A two-helix minibinder against a phage protein, studied one residue at a time

The target was a phage protein, possibly a single domain of it, and the binder was a designed minibinder of 76 residues. Every structure and every outcome described here was computed by a model; none has been tested in the laboratory.

Target sequence: MADQKFIDIKVIQGGWNVDAGQQPEQASDLYSIAQDVKHRIMESGLARRLLAERNPTLRADVLVQIEQAAEQDERIIPGSVYANETKIGTVELTAKAFDFSDSIDIEVNQ
Starting binder sequence: NEKLKKELKELNELIASMEEELMKMSDEYKKEINEAIKKGESLVPVKNKHHKKVREPAEEYFEAKSEKRKLEKKLQ

Co-folded model of the target and the binder:
């Protein structure tokens, strides 16, 4: 309930220093992609699995699965997804989407 | 306008081919991940191999899409 609003979606300057200020319409599209990717990861149960996994090697493998799940969205450029655990139970993803020069920054909490 | 329309048509065909190639690479990646899981192997090497393999094709696709936008502006 209290943590449901923490979708931390940030338009990151990508590629060749593209100015996000000239992309209000594109920022809405990127937000939609990021929200869909977040929902896919949340529904997959991978973030929960990460919380339950204590073996560092297996935790790294869960992060790989999170990255692969995000790449399943056709709008995401293959090979552009990186997932990092920034604190226990919190994963930050960065990705690039086709047709957009800005990067996406997604925070997934459980 | 006819030169630009022909260039745009050829570029669209190239982009479609690049999309198919990228989708094939993503499908192969998914299969390799699943196989490594079944074997109990580490997934990080599989991801690293995929990222190295896909980087250049993905960059070429991005450049082609950028060129398409430039041609579309010229046709306006």
């Amino acid at each position: 309930m209290a943590d449901q609003k923490f979708i931390d979606i940030k338009v990151i300057q990508g590629g060749w220093n593209v100015d996000a200020g000239q992309q209000p319409e594109q920022a809405s599209d990127l937000y939609s992609i990021a929200q869909d990717v977040k929902h896919r990861i949340m529904e997959s149960g991978l973030a929960r699995r990460l919380l339950a996994e204590r073996n560092p090697t297996l935790r790294a493998d869960v992060l790989v699965q999170i990255e692969q799940a995000a790449e399943q969205d056709e709008r995401i450029i293959p090979g552009s997804v990186y997932a990092n655990e920034t604190k226990i139970g919190t994963v930050e993803l960065t990705a690039k989407a086709f047709d957009f020069s800005d990067s996406i920054d997604i925070e997934v909490n459980q | 306008n006819e030169k630009l329309k022909k260039e745009l048509k050829e570029l669209n065909e190239l982009i479609a081919s690049m999309e198919e190639e990228l989708m094939k690479m993503s499908d192969e990646y998914k299969k390799e991940i699943n196989e490594a899981i079944k074997k109990g192997e580490s997934l990080v090497p599989v991801k690293n191999k995929h990222h190295k393999k896909v980087r250049e094709p993905a960059e070429e696709y991005f450049e082609a899409k950028s060129e398409k936008r430039k041609l579309e502006k010229k046709l306006q």

The starting binder was two helices joined by a short loop, and both helices were modelled against the target. The surface they covered had three parts: a helical stretch of the target from A60 to E71, rich in acidic and polar side chains; a turn around I77, P78 and G79; and a loop from K96 to S101 that exposed F98 beside the acidic D99. In helix 1 of the binder, L22 lay against the target's P78 and F98, S26 hydrogen-bonded to E71, and Y29 rested on Q68 and E71. At the start of helix 2, the binder's L43 sat among D61, V64 and Q65. Further along, K47 formed a salt bridge with the target's E67, V54 touched P78, Y61 and F62 reached F98 and S101, and K65 paired with D99.

The first variant carried S to T at position 42, in the binder's loop just before helix 2. Relative to the best design so far, which was still the starting one, this edit was predicted to disfavor complex formation with the target. S42 had only grazed the target's D61, and T42 did little more, coming near T57 and D61. Elsewhere, the binder's Y29 lost its contacts with Q68 and E71, and H50 lost its hydrogen bond to E71. The extra methyl group found no firm partner, but why distant contacts should fade is not clear from the model. The starting design was kept.

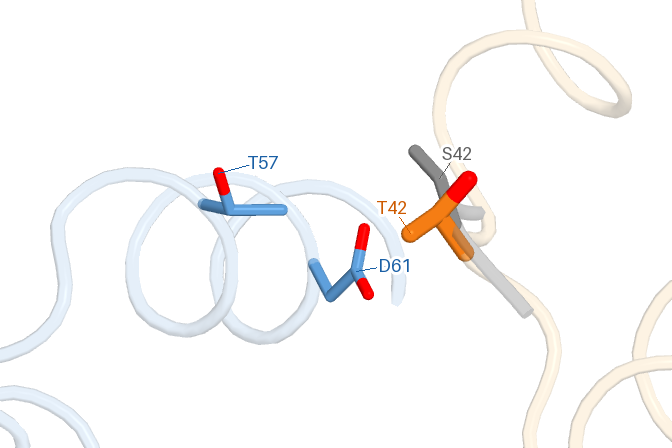
Close-up of S to T at position 42, with the old side chain in gray, the new one in orange and the target's T57 and D61 in blue. Dashes in these pictures mark polar contacts in a single prediction; a bond that most other predictions lack is treated as absent in the text.

The next variant carried R to E at position 69, near the far end of helix 2. It was classified as strongly affinity-enhancing by prediction, and became the best design so far. The contacts do not explain this. R69 had come only loosely near the target's D99, and E69 made no steady contact at all; on charge alone, losing an arginine near an aspartate might have been expected to hurt. The one contact gained was remote, with the binder's M23 now resting on F98.

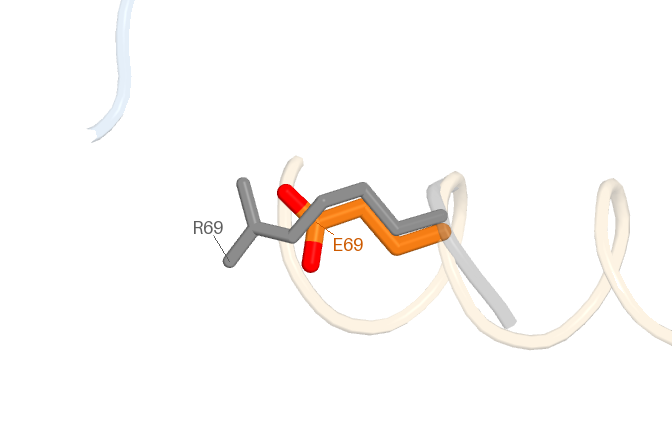
Close-up of R to E at position 69, with the old binder laid onto the new pose and no target residue close enough to be drawn.

Next came L to R at position 22, in the middle of helix 1. Under this edit, binding to the target was predicted to be worse. L22 had filled the space by the target's P78 and F98. R22 kept F98 and hydrogen-bonded to the backbone of E74, but gave up P78, while the neighboring E19 and M23 lost contacts with F98 and E74 respectively. A likely reason is that a charged side chain suits this greasy spot less well than leucine. The edit was not carried forward.

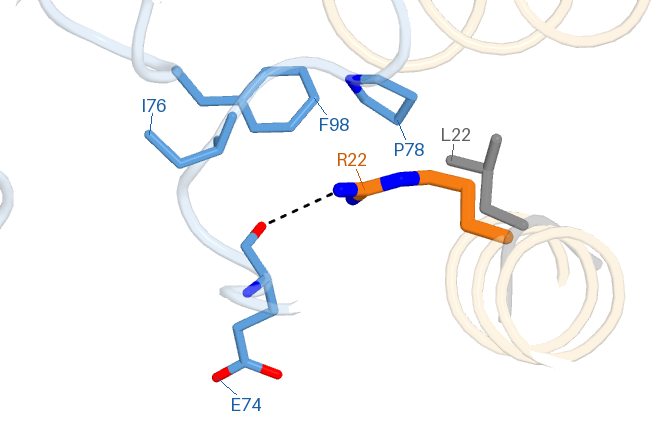
Close-up of L to R at position 22, with the old binder laid onto the new pose and the target's E74, I76, P78 and F98 shown.

One turn further along helix 1, the next variant carried S to Y at position 26. The summary was a large predicted setback. S26 had hydrogen-bonded to the target's E71 and touched P78. With Y26 the model reached no trustworthy placement, so new contacts cannot be read. The far larger side chain may simply not have fitted where serine had been. The R69E design remained the best so far.

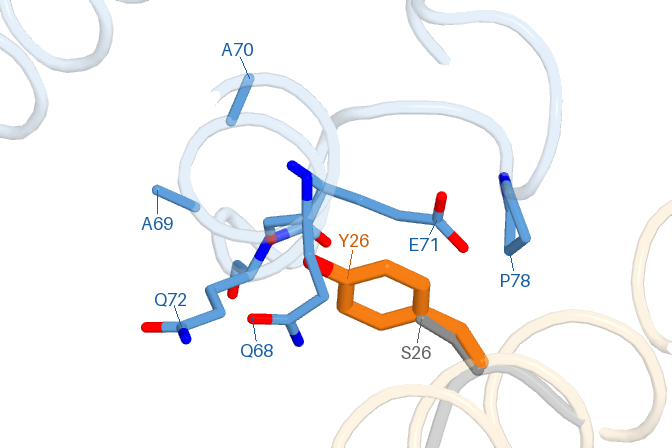
Close-up of S to Y at position 26, with the variant laid onto the earlier design's pose and the target's Q68, A69, A70, E71, Q72 and P78 shown.

K to H at position 47, on the target-facing side of helix 2, was then tried. Relative to the best design so far, it was predicted to disfavor complex formation strongly. K47 had paired its positive charge with the target's E67 and lain along V64. The model gave no reliable pose for H47. Histidine is shorter and often uncharged, so it was probably a poor substitute for that salt bridge. The lysine stayed.

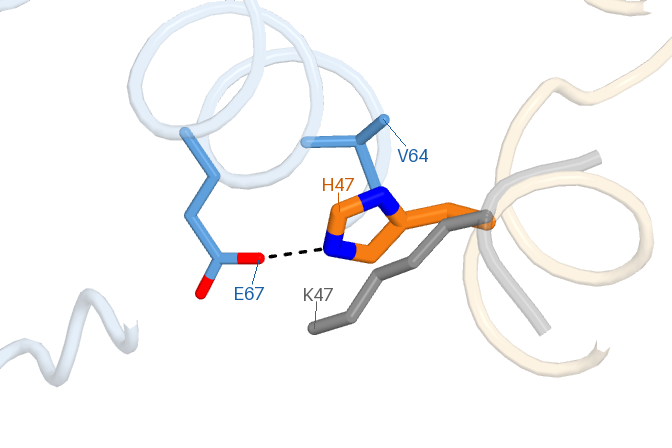
Close-up of K to H at position 47, with the target's V64 and E67 shown.

Position 26 was then revisited with S to H. This variant was classified as strongly affinity-reducing by prediction, and was set aside. H26 might in principle have replaced serine's hydrogen bond to the target's E71, but again no dependable placement emerged. Tyrosine and histidine differ in chemistry yet are both much bulkier than serine, which makes size the simpler inference.

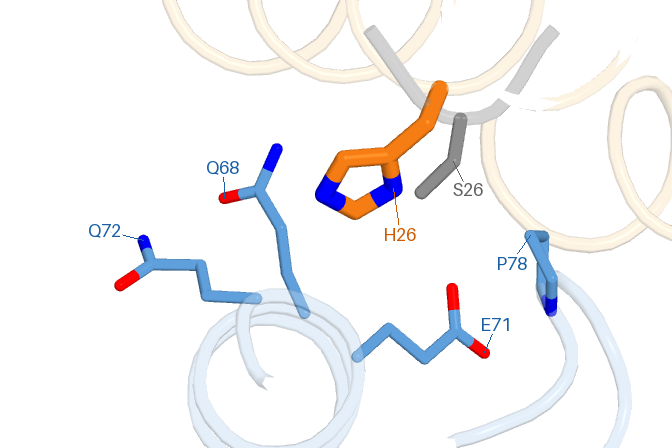
Close-up of S to H at position 26, with the target's Q68, E71, Q72 and P78 shown.

The next variant carried L to Y at position 43, where helix 2 begins. Under this edit, binding was predicted to be far worse, and the leucine was retained. L43 had done two jobs: its backbone hydrogen-bonded to the target's D61, and its side chain nestled against D61, V64 and Q65. The model could not place Y43 with confidence. A large ring with a polar hydroxyl was perhaps too big for the space leucine had filled.

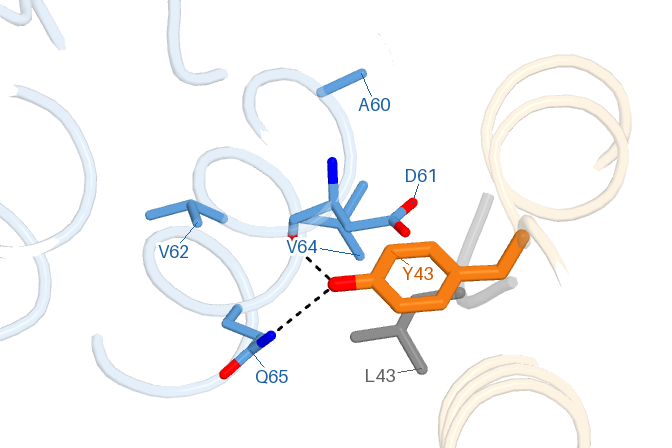
Close-up of L to Y at position 43, with the target's A60, D61, V62, V64 and Q65 shown.

Y to G at position 29 removed a whole side chain from helix 1. In summary, this was a large predicted setback. Y29 had covered the target's Q68 and E71, and G29 held nothing steadily. Some contacts appeared, including I33 on Q68 and a salt bridge from the binder's K47 to E71, but L22 lost P78, S26 lost its hydrogen bond to E71, and K30 lost Q68. The missing aromatic surface probably mattered, and glycine also tends to loosen a helix. The tyrosine was kept.

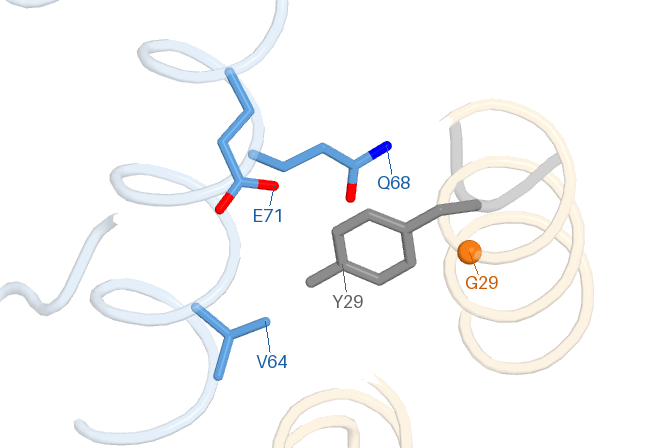
Close-up of Y to G at position 29, with the target's V64, Q68 and E71 shown.

Attention returned to position 22 with L to F. Relative to the best design so far, the edit was predicted to disfavor complex formation strongly. F22 still touched the target's F98 and gained I77, but lost P78. The binder's H51 and Y61 gained hydrogen bonds to the backbones of V81 and F98, while S26 lost its bond to E71 and M23 its contact with E74. These mixed changes do not account for so large a drop, though the wider ring may have fitted poorly. The design was unchanged.

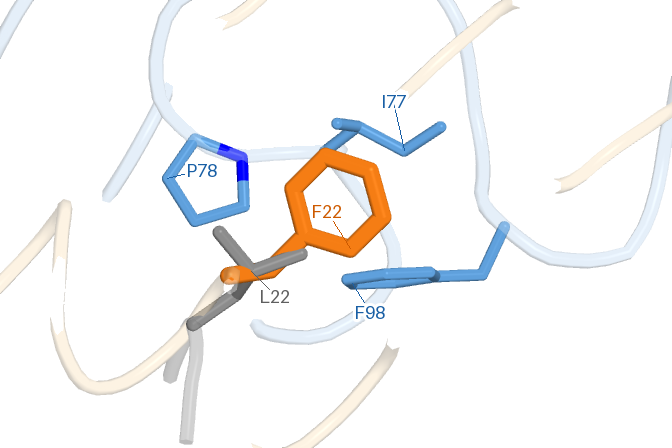
Close-up of L to F at position 22, with the target's I77, P78 and F98 shown.

L to W at position 22 tested a still larger ring system. The variant was classified as strongly affinity-reducing by prediction, and L22 remained. No convincing pose was found for W22, so its contacts with the target's P78 and F98 cannot be compared. As with phenylalanine, excess bulk is a plausible cause.

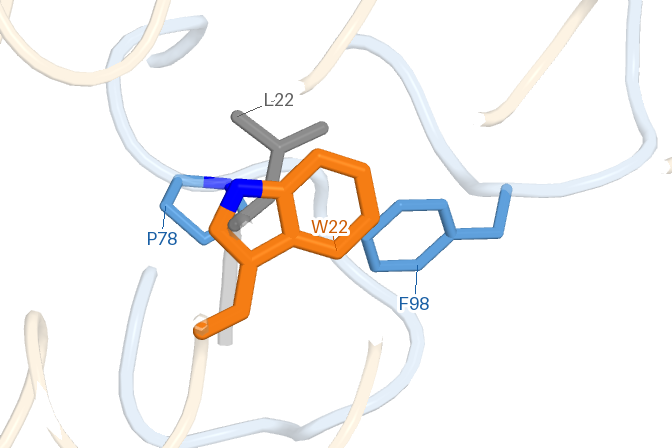
Close-up of L to W at position 22, with the target's P78 and F98 shown.

V to S at position 54, midway along helix 2, came next. Under this edit, predicted binding was about unchanged, and the variant was not adopted. V54 had rested on the target's P78, whereas the smaller, polar S54 only brushed P78 and G79. Two new hydrogen bonds, from the binder's K30 to Q72 and from H50 to the backbone of G79, may have offset the lost greasy contact.

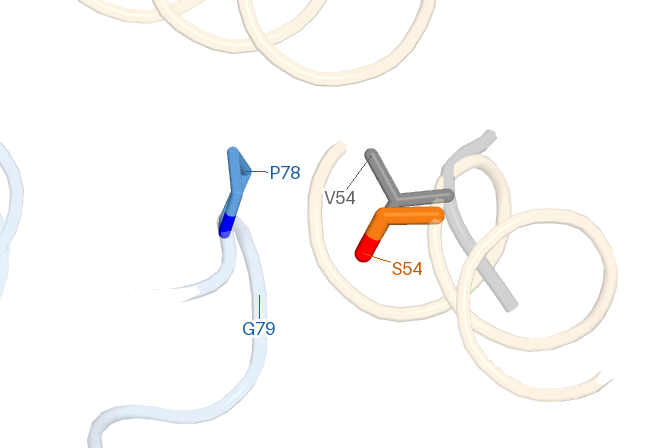
Close-up of V to S at position 54, with the target's P78 and G79 shown.

The same position then received V to I. The summary was a large predicted setback, and V54 stayed. I54 kept its contact with the target's P78, yet the binder's Y29 lost Q68 and E71, and S26 lost its hydrogen bond to E71. Isoleucine is as greasy as valine but slightly larger, so the added bulk may have shifted helix 1, though the model does not prove it.

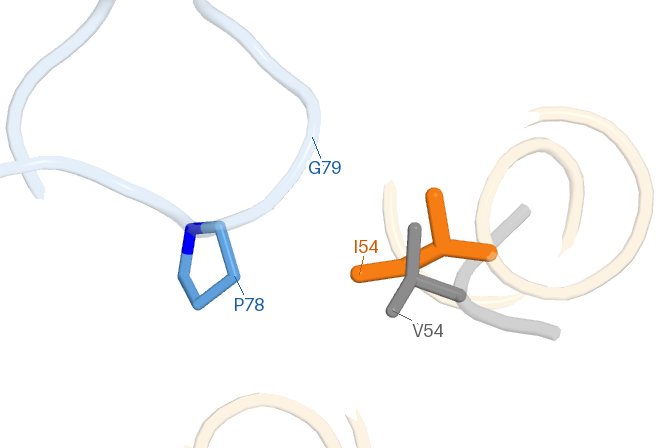
Close-up of V to I at position 54, with the target's P78 and G79 shown.

S to G at position 26 took that site in the opposite direction from tyrosine and histidine. Relative to the best design so far, this edit was predicted to favor complex formation, and the variant became the new best. G26 gave up serine's hydrogen bond to the target's E71 and only skimmed P78. In exchange, the binder's Y29 reached G79, I33 settled on Q68, and Y61 hydrogen-bonded to the backbone of F98, although L22, M23 and Y29 each lost a contact. A smaller residue may have let helix 1 sit more favorably.

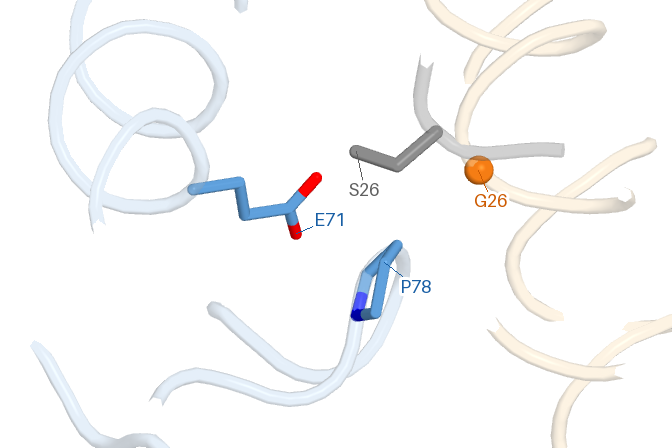
Close-up of S to G at position 26, with the target's E71 and P78 shown.

On this new background, the next variant carried I to L at position 33, later in helix 1. It was classified as strongly affinity-reducing by prediction, and I33 was kept. L33 actually touched more of the target, adding V64 to Q68. But Y29 lost G79, K47 lost its packing against E67, and the hydrogen bond from Y61 moved from the backbone of F98 to that of D99. The two side chains are equal in size and greasiness, so their difference in shape is the likeliest source, though the contacts do not settle it.

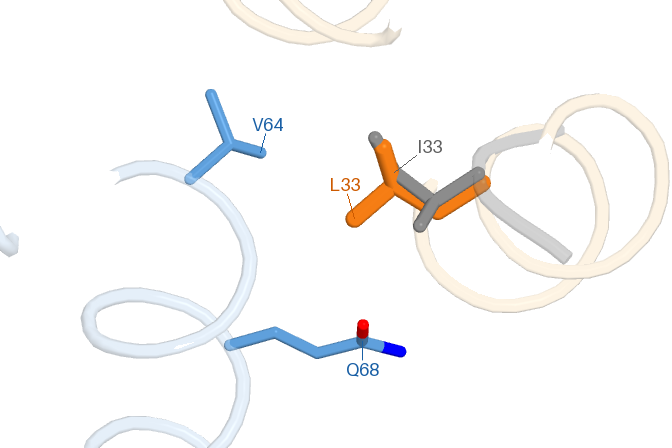
Close-up of I to L at position 33, with the target's V64 and Q68 shown.

K to R at position 47 kept a positive charge in helix 2. Under this edit, binding was predicted to be better, and the variant became the best design so far. R47 held both the salt bridge with the target's E67 and the contact with V64, losing only some packing against E67. Arginine spreads its charge over a broader group, which may suit this acidic patch, although the listed contacts show no clear gain.

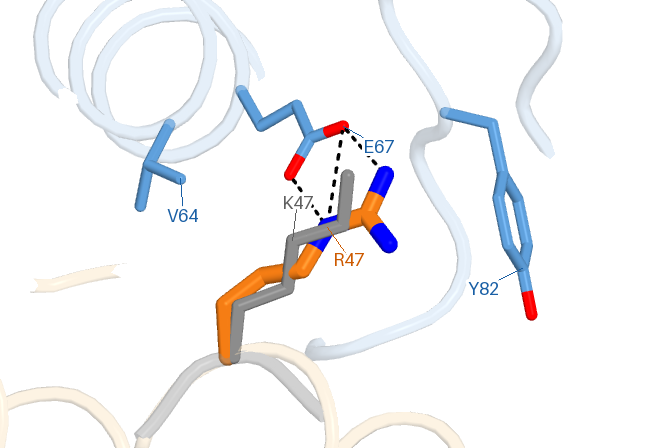
Close-up of K to R at position 47, with the target's V64, E67 and Y82 shown.

S to E at position 66, toward the end of helix 2, followed. In summary, it was a neutral change by prediction, and it was not carried forward. Neither S66 nor E66 made steady contact with the target, which fits the small effect.

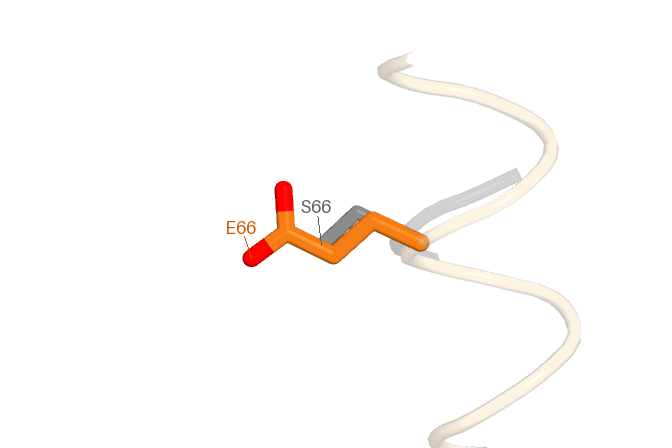
Close-up of S to E at position 66, with no target residue close enough to be drawn.

E to I at position 19, early in helix 1, was next. Relative to the best design so far, it was predicted to leave complex formation about unaffected, so E19 stayed. E19 had lain against the target's F98 with its negative charge uncomfortably near D99. I19 kept F98 and removed that repulsion, and the binder's F62 and K65 gained contacts with F98 and F100 between them. Why this brought no predicted benefit is not evident.

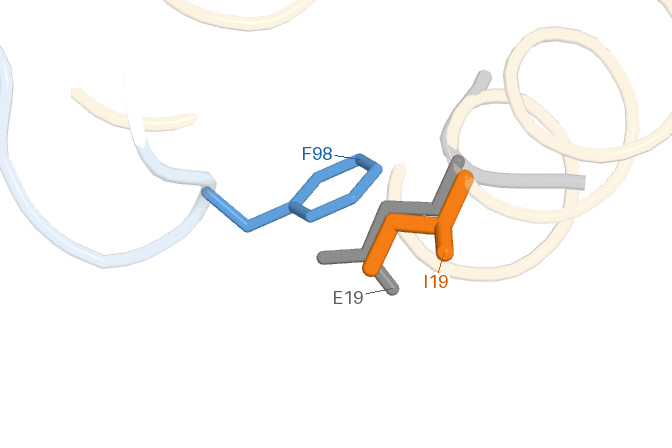
Close-up of E to I at position 19, with the target's F98 shown.

E to R at the same position reversed the charge. The variant was classified as affinity-neutral by prediction, and was not adopted. R19 kept F98 and formed a salt bridge with the target's D99, but the binder's K65 lost its own salt bridge with D99, and Y61 lost I77. One ionic pair had in effect replaced another, which may be why little changed.

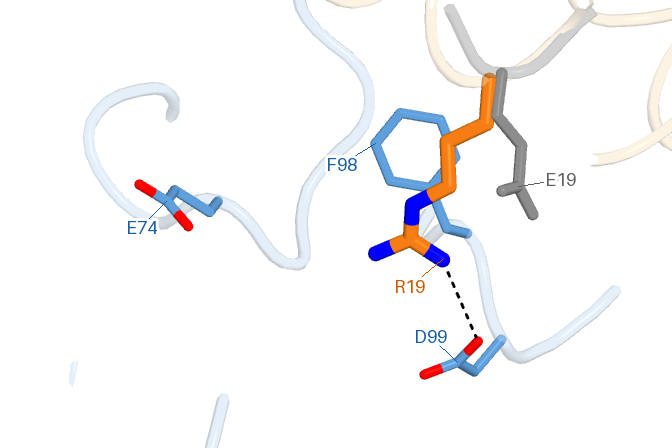
Close-up of E to R at position 19, with the target's E74, F98 and D99 shown.

The last variant carried R to L at position 47. Under this edit, binding was predicted to be far worse, and R47 was retained. L47 still rested on the target's V64 and E67, but could form no salt bridge. Y29 regained packing on Q68 and E71 while losing its hydrogen bond to Q68 and its contact with G79. Loss of the positive charge opposite E67 is the simplest explanation.

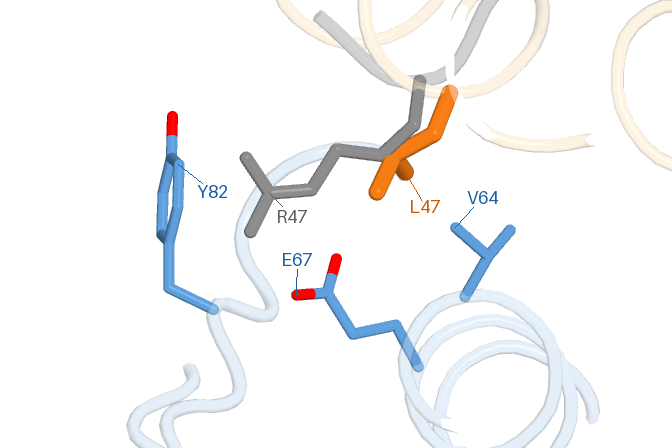
Close-up of R to L at position 47, with the target's V64, E67 and Y82 shown.

The best design overall therefore differed from the starting one by three edits: R to E at position 69, S to G at position 26 and K to R at position 47. Its binding was predicted to be far better than that of the start, with a confidently modelled interface.

Final binder sequence: NEKLKKELKELNELIASMEEELMKMGDEYKKEINEAIKKGESLVPVRNKHHKKVREPAEEYFEAKSEKEKLEKKLQ

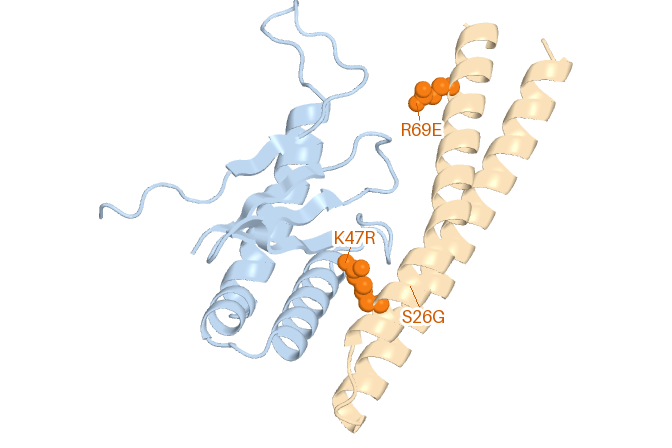
The whole final complex, with the target in pale blue, the binder in pale orange and the side chains that differ from the start as orange spheres.

For this target, the predictions favor a binder that matches each part of the surface with a side chain of the right size and charge. Beside I77, P78 and F98, position 22 needed leucine: arginine was worse, and phenylalanine and tryptophan much worse. Position 26 favored the smallest residue, with glycine ahead of serine and both well ahead of tyrosine and histidine. Opposite E67, position 47 needed a long, positively charged side chain, arginine over lysine, while histidine and leucine fared badly. Position 43 favored leucine over tyrosine against D61, V64 and Q65, and position 33 favored isoleucine over leucine near Q68. Position 29 favored tyrosine over glycine, though no other aromatic was tried there. Near P78, position 54 accepted valine or serine but not the bulkier isoleucine.

Other sites teach more cautiously. Position 19 tolerated negative, greasy and positive side chains alike, and position 66 tolerated a new charge. In the loop, serine was favored over threonine at position 42. Glutamate was strongly favored over arginine at position 69, for reasons the contacts do not reveal. Y61, F62 and K65 also carried modelled contacts around F98 and D99, but were never varied, so their importance remains an inference. What to avoid, on these predictions, is added bulk at positions 22, 26 and 54, and any loss of positive charge at position 47.